The target is a SiaC family regulatory phosphoprotein domain-containing protein from Bacteroidota.

Target sequence: MDNLLIEGTINTPKIDFNATTNLLKIWGRSIPEHPINFYKPIENWLDTYITTSPEEITLEIYLDYLNTHSTECMYILLKKLANYQSTLSKNVKVVWLYDEDDEDMESMGEDISDIVKLPIELKTL

Starting minibinder: SFAELPYDLALLQIPVIKRLIGNTEDEAVRQRFGAELKSKLLFHLGDEGKDVIAYLEAFMASKNYDKIDEAFDRMAEMVKALQ

Here is the predicted structure of the unmutated complex.
Amino acid sequence: MDNLLIEGTINTPKIDFNATTNLLKIWGRSIPEHPINFYKPIENWLDTYITTSPEEITLEIYLDYLNTHSTECMYILLKKLANYQSTLSKNVKVVWLYDEDDEDMESMGEDISDIVKLPIELKTL
Amino acid sequence: SFAELPYDLALLQIPVIKRLIGNTEDEAVRQRFGAELKSKLLFHLGDEGKDVIAYLEAFMASKNYDKIDEAFDRMAEMVKALQ
């Protein structure tokens, strides 16, 4: 299947999902004008990617800002991975990267991990 | 499973909005975040959210933000009890 590359903007993160290396990256800032439209192709790609049954997936997320709609979209992506790992016994690693002084973003990673019920590695840049 | 999705999304917004309210001293901004949380609870929970929404409204009207941790913990427990 093809890789997914969406260039970042001031308001939307860069998306670099590589189906050959199984390394998925979300990087930047997420305050899209139309969050559902921005995240829909990303969700669709992930749905198709999961059907190829990759043995290992690594998702790296760095967001220096995340609005409430984007937080919900992020939850949905992570829940898809949590269900994939739990139902198919696949290796899913999620790394939540944050700036060293960004306590709010660290807390958001903890909250999302607890609610989605998927272990997330919290790591400073 | 996606069966818990509306409750999980409602639960997610409670600590997020708590931090946004806690990060400002501007009352008008606090009230807008309270209204945003109410809108999210209504959207995800519908009529099941009526009691937690009433609790949120009373808290925001009280403006007793020294109690925000206790109040938002209570709201999270109310949403968990709906599951």

Every structure and outcome described here is a computed prediction, and none has been measured.

The first mutant, D8F/P15N/V16A, alters the binder's first helix, where D8 hydrogen-bonds to target Y75 and touches I115, P15 rests on target D111, and V16 meets target T68 and T71. Carrying these substitutions, the binder is predicted to attach far less firmly, and the starting sequence remains the working design. No reliable binding geometry emerges; losing the hydrogen bond and shrinking the valine may both contribute.

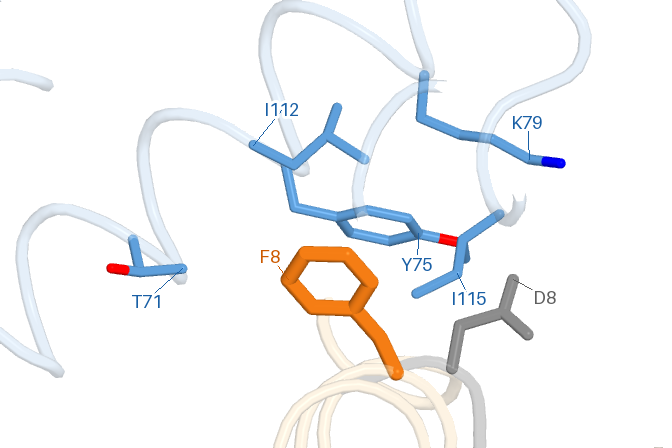
D8F beside target Y75, K79 and I115, with the old side chain gray, the new one orange and target residues blue. In every panel, a dashed line is a polar contact in that particular model; the text goes by what most predictions agree on, which may be fewer bonds.

L9S/V16I/K40E changes binder V16 again, along with L9, which lies against target E72 and Y75, and K40, which forms a salt bridge with E72. Think of it as a large downgrade to predicted binding. The mutant cannot be placed with confidence. Plausibly, serine gives up nonpolar contact while glutamate turns attraction to target E72 into repulsion.

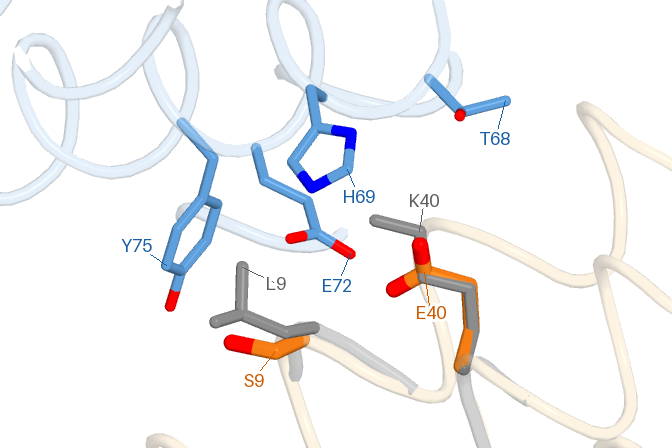
L9S and K40E, overlaid on the earlier pose, near target E72 and Y75.

In F2T/Q13Y, the binder gives up a loop phenylalanine touching target K79 and a glutamine that hydrogen-bonds to target E72 and the T68 backbone. Upon this change, the complex is expected to form less readily. Binder Y13 keeps the glutamine's contacts, but T2 has no steady partner and S1 loses its bond to target N83. A looser loop may be responsible, despite a new salt bridge from binder E4 to target K79.

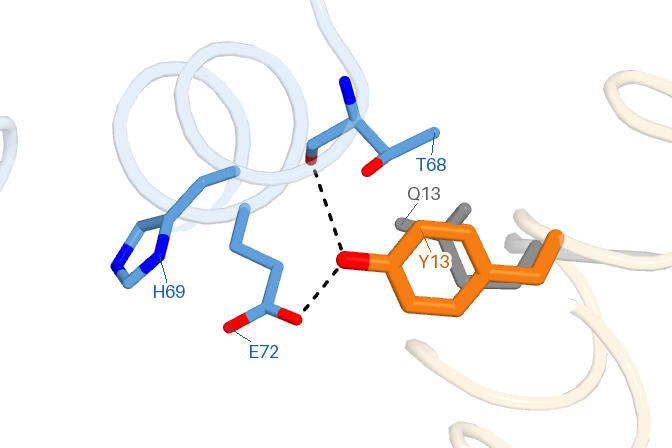
Q13Y with target T68, H69 and E72.

F2V/L5M/L9G replaces binder F2, on target K79, together with L5 and L9, which both touch target Y75. With these substitutions, the modelled binder holds far less firmly. Its loop rearranges, bringing V2 against target E72, Y75 and I76, and M5 against Y75 and K79. Binder G9 makes no lasting contact, and glycine probably costs both packing and helix stability.

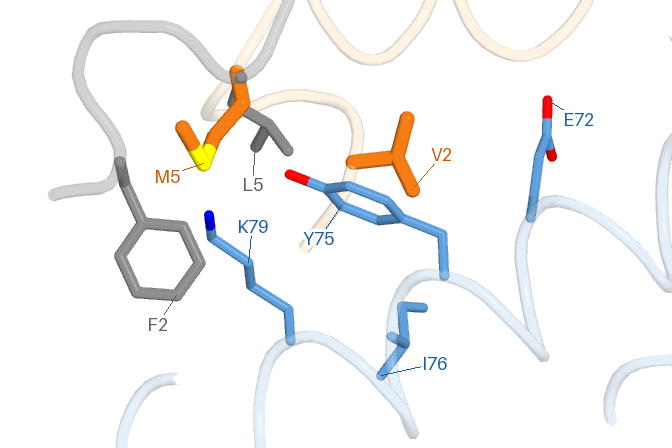
F2V and L5M near target E72, Y75, I76 and K79, with the old binder overlaid on the new pose.

L12F/H44N exchanges a first-helix leucine touching target T71 and I115 and a second-helix histidine hydrogen-bonded to target E72. The pair amounts to a major downgrade in computed binding. Binder F12 additionally reaches target D111 and I112, whereas N44 only grazes E72. The lost hydrogen bond may outweigh the wider contact, or the ring may fit poorly.

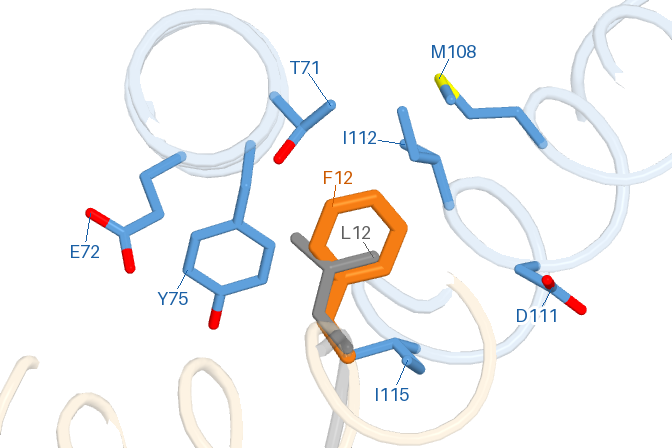
L12F among target T71, D111, I112 and I115.

F2E/L42K puts charges in place of binder F2, which leans on target K79, and L42, a second-helix residue with no steady target contact. Upon these substitutions, the complex is predicted to form far more readily, and this becomes the working design. Neither new residue engages the target, while binder S1 lets go of target N83 and binder L12 of target I115. The contacts do not explain the gain.

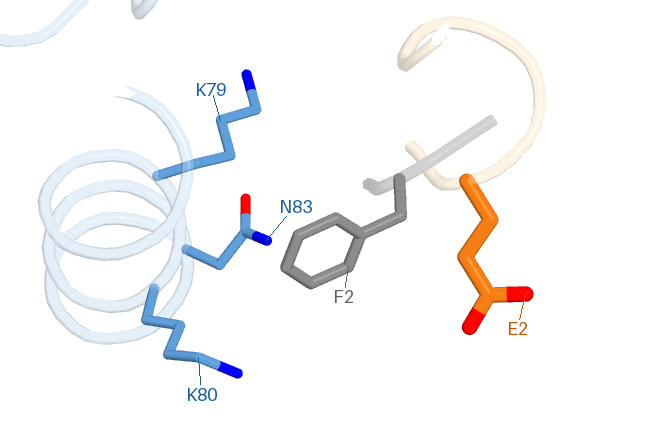
F2E near target K79, K80 and N83.

L12P/R19K acts on binder L12, now against target T71, D111 and I112, and binder R19, which forms a salt bridge with target D111 and lies along D104 and S107. Carrying both, the binder is expected to attach much more weakly. No dependable pose results. Proline likely disrupts the first helix, so the milder lysine substitution cannot be judged separately.

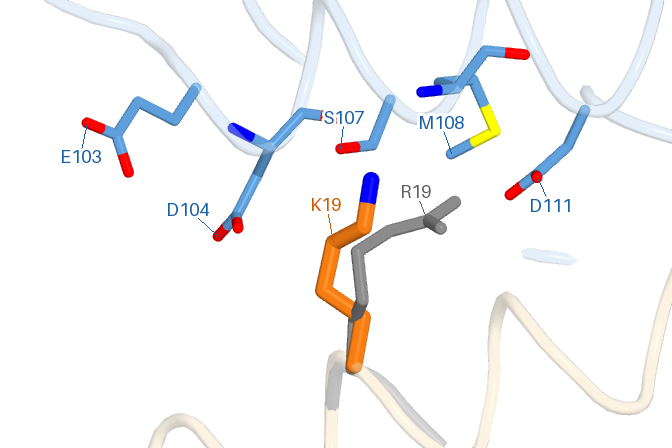
R19K, overlaid on the earlier pose, near target D104, S107 and D111.

L9R/K40R installs arginines at binder L9, which contacts target E72 and Y75, and binder K40, which now only brushes target T68, H69 and E72. Regard this as a steep downgrade to predicted binding. The mutant's placement is uncertain. Although the nearby target glutamate could pair with a positive charge, position 9 may need leucine's compact nonpolar shape more.

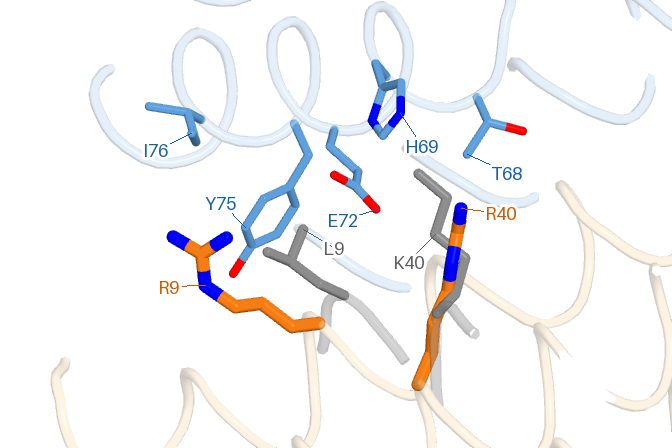
K40R and L9R with target H69, E72 and Y75.

P15E/V16E/N23H changes the binder's proline on target D111, its valine on target T71 and M108, and its asparagine hydrogen-bonded to target D104. After these substitutions, the modelled complex forms far less readily. Binder H23 preserves the bond and E16 gains one to target T71, but binder E15 sits close to the like-charged D111. Repulsion and partial burial of a carboxylate are likely costs.

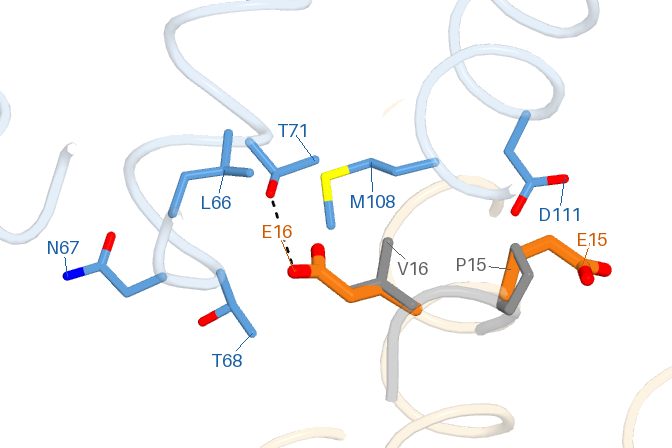
V16E and P15E with target T68, T71, M108 and D111.

Q13N/N23F/K40I involves binder Q13, hydrogen-bonded to target T71, E72 and the T68 backbone; binder N23, bonded to target D104; and the lightly engaged binder K40. So altered, the binder is predicted to attach far less firmly. It finds no well-defined position. Asparagine may be too short at position 13, and a phenylalanine side chain cannot supply the bond to D104.

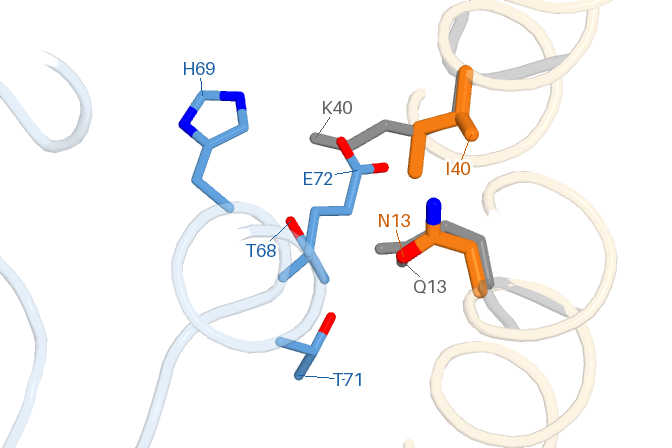
Q13N and K40I, overlaid on the earlier pose, near target T68, T71 and E72.

Q13Y/K40D replaces the same hydrogen-bonding glutamine and the binder lysine that skims target T68, H69 and E72. Think of it as a large downgrade to expected binding. Binder Y13 still bonds to target E72 but not to T71 or the T68 backbone, and binder P15 and R19 lose packing farther along. The ring may displace the helix, and aspartate is probably unwelcome near target E72.

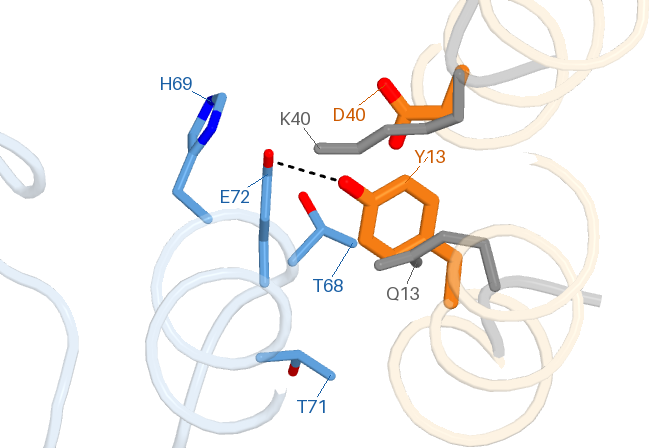
Q13Y and K40D with target T68, H69, T71 and E72.

L9N/L12R makes two binder leucines polar, the first lying on target E72 and Y75, the second on target T71, D111 and I112. Upon this exchange, the complex is computed to form much less readily. No trustworthy arrangement is found. These neighboring helical turns probably provide the nonpolar center of the interface, where polar groups would be costly to strip of water.

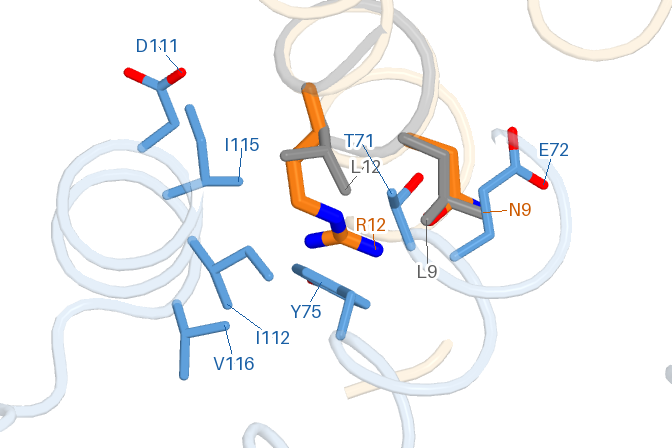
L12R and L9N, overlaid on the earlier pose, near target T71, Y75, I112 and I115.

D8I/L20H/E36Y removes binder D8 and E36, hydrogen-bonded to target Y75 and T68 respectively, and binder L20, which scarcely reaches T68. Bearing all three, the binder is expected to hold far more loosely. Its new contacts cannot be assigned reliably, but replacing hydrogen-bonding carboxylates on both helices may remove interactions that orient it.

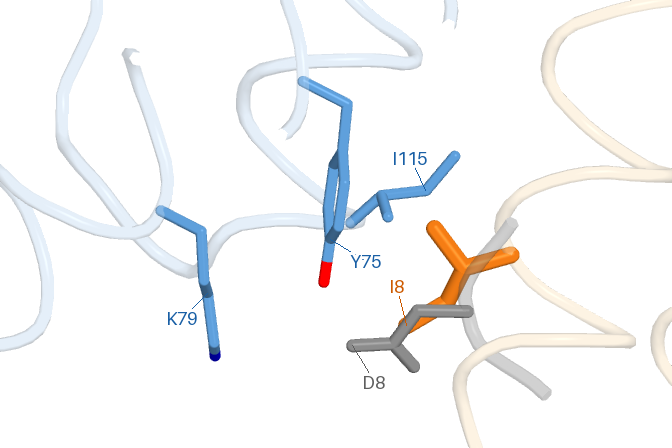
D8I beside target Y75, K79 and I115.

N23A/K40N/H44W changes binder N23 and H44, the hydrogen-bond partners of target D104 and E72, plus the peripheral binder K40. Consider it a severe downgrade to modelled binding. The docking is again unresolved. Alanine cannot make the asparagine's bond, and tryptophan may be too bulky to stand in for histidine.

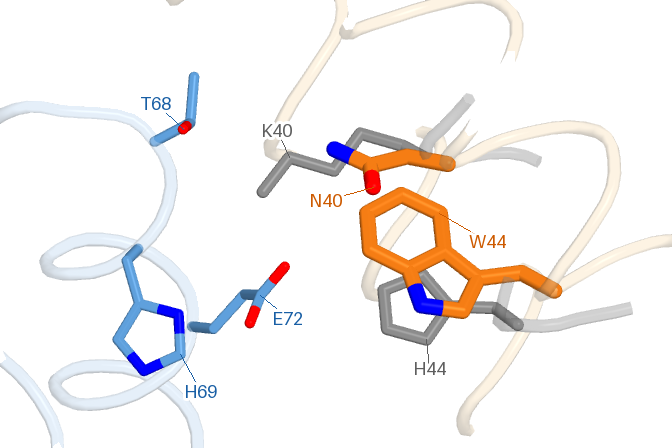
K40N and H44W with target T68, H69 and E72.

E2F/L5Y/Q13M restores phenylalanine at the unengaged binder E2, enlarges binder L5 on target Y75, and replaces the glutamine bonded to target T68, T71 and E72. Upon these substitutions, the complex is predicted to form more readily, and the mutant becomes the working design. Binder F2 now settles against target H69, E72, C73 and I76. Binder Y5 covers target Y75, I76 and K79 and hydrogen-bonds to N83, while binder M13 lies on target T71 and E72. Binder L12 also picks up target Y75 and I115. Broader packing seems to outweigh the glutamine's lost bonds, though no single substitution can take the credit.

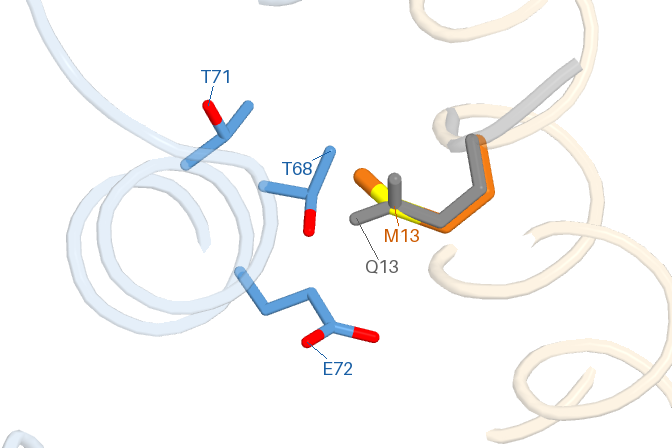
Q13M with target T68, T71 and E72.

M13R/I17Y alters that methionine, on target T71 and E72, and binder I17, which touches target T68 one turn later. Carrying the pair, the binder is computed to attach far less firmly. No convincing pose is obtained; the larger side chains may crowd the target helix around T68.

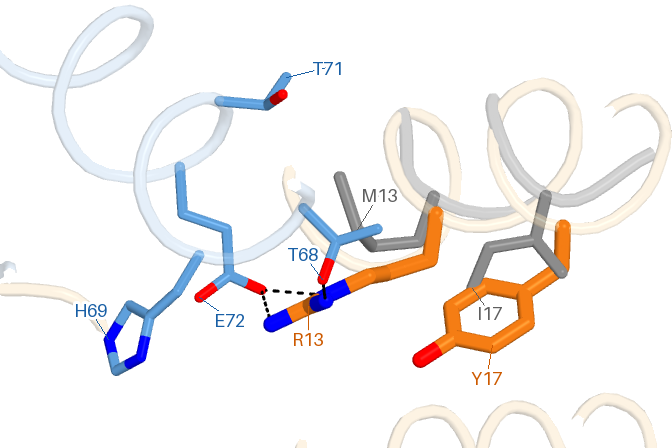
M13R and I17Y with target T68, H69, T71 and E72.

D8M/L9R changes adjacent binder residues, the aspartate bonded to target Y75 and the leucine against target E72 and Y75. Read it as a large downgrade to predicted binding. The geometry is indeterminate, as in the earlier mutant containing L9R. This fits a need for leucine at position 9, although the missing aspartate could matter too.

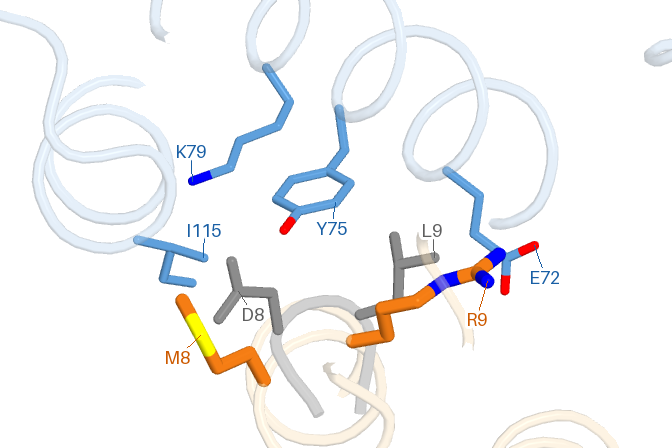
D8M and L9R with target E72, Y75, K79 and I115.

D8L/N23R replaces hydrogen-bonding residues at opposite ends of the binder's first helix, the partners of target Y75 and D104. Upon this change, the complex is expected to form far less readily. Binder L8 still touches target Y75 and I115, without the hydrogen bond, and binder R23 forms a salt bridge with target D104, while binder I17 leaves target T68. The new ion pair apparently cannot repay these losses.

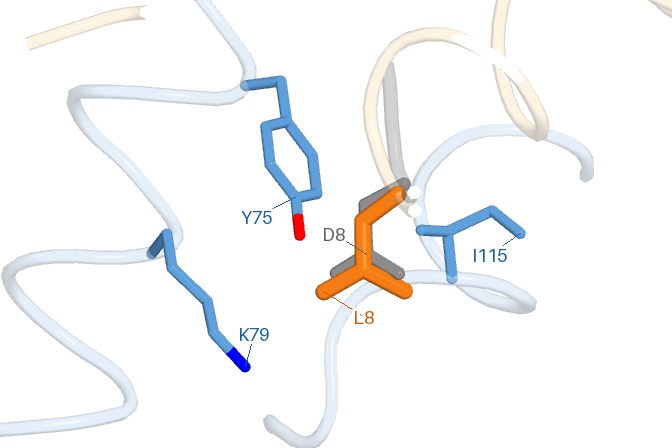
D8L beside target Y75, K79 and I115.

The best design overall comes from F2E/L42K followed by E2F/L5Y/Q13M, a net change of L5Y/Q13M/L42K. It is predicted to bind far better than the start, with a confidently modelled interface.

Final sequence: SFAEYPYDLALLMIPVIKRLIGNTEDEAVRQRFGAELKSKLKFHLGDEGKDVIAYLEAFMASKNYDKIDEAFDRMAEMVKALQ

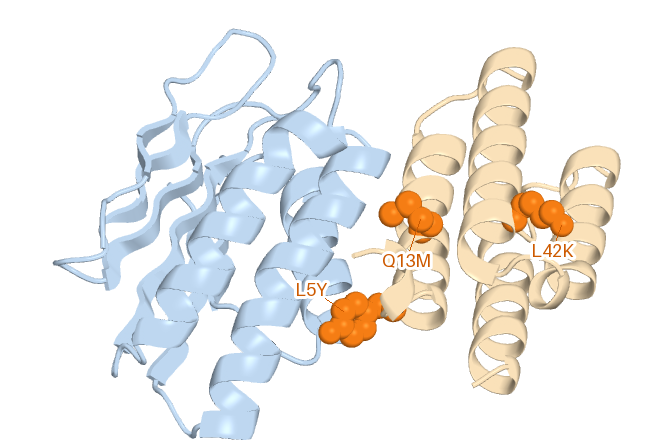
The final complex, with the target pale blue, the binder pale orange and the side chains that differ from the start as orange spheres.

The predictions favor a binder that lays nonpolar side chains along the target's helical surface around T71, Y75, M108, I112 and I115. Leucines at binder positions 9 and 12 form the center, with M13, V16 and I17 alongside, and aromatic rings at loop positions 2 and 5 extend coverage toward target I76 and N83. Lysine at binder position 42 belongs to the favored combination without an evident interface role.

Polar partners surround this center in the favored model: binder D8 for target Y75, R19 for target D111, N23 for target D104, E36 for target T68, and K40 and H44 for target E72. Because every mutant combines substitutions, individual preferences remain inferences. The predictions argue against polar or helix-breaking residues in place of the central leucines, nonpolar replacements for binder D8, and acidic side chains facing target E72 or D111.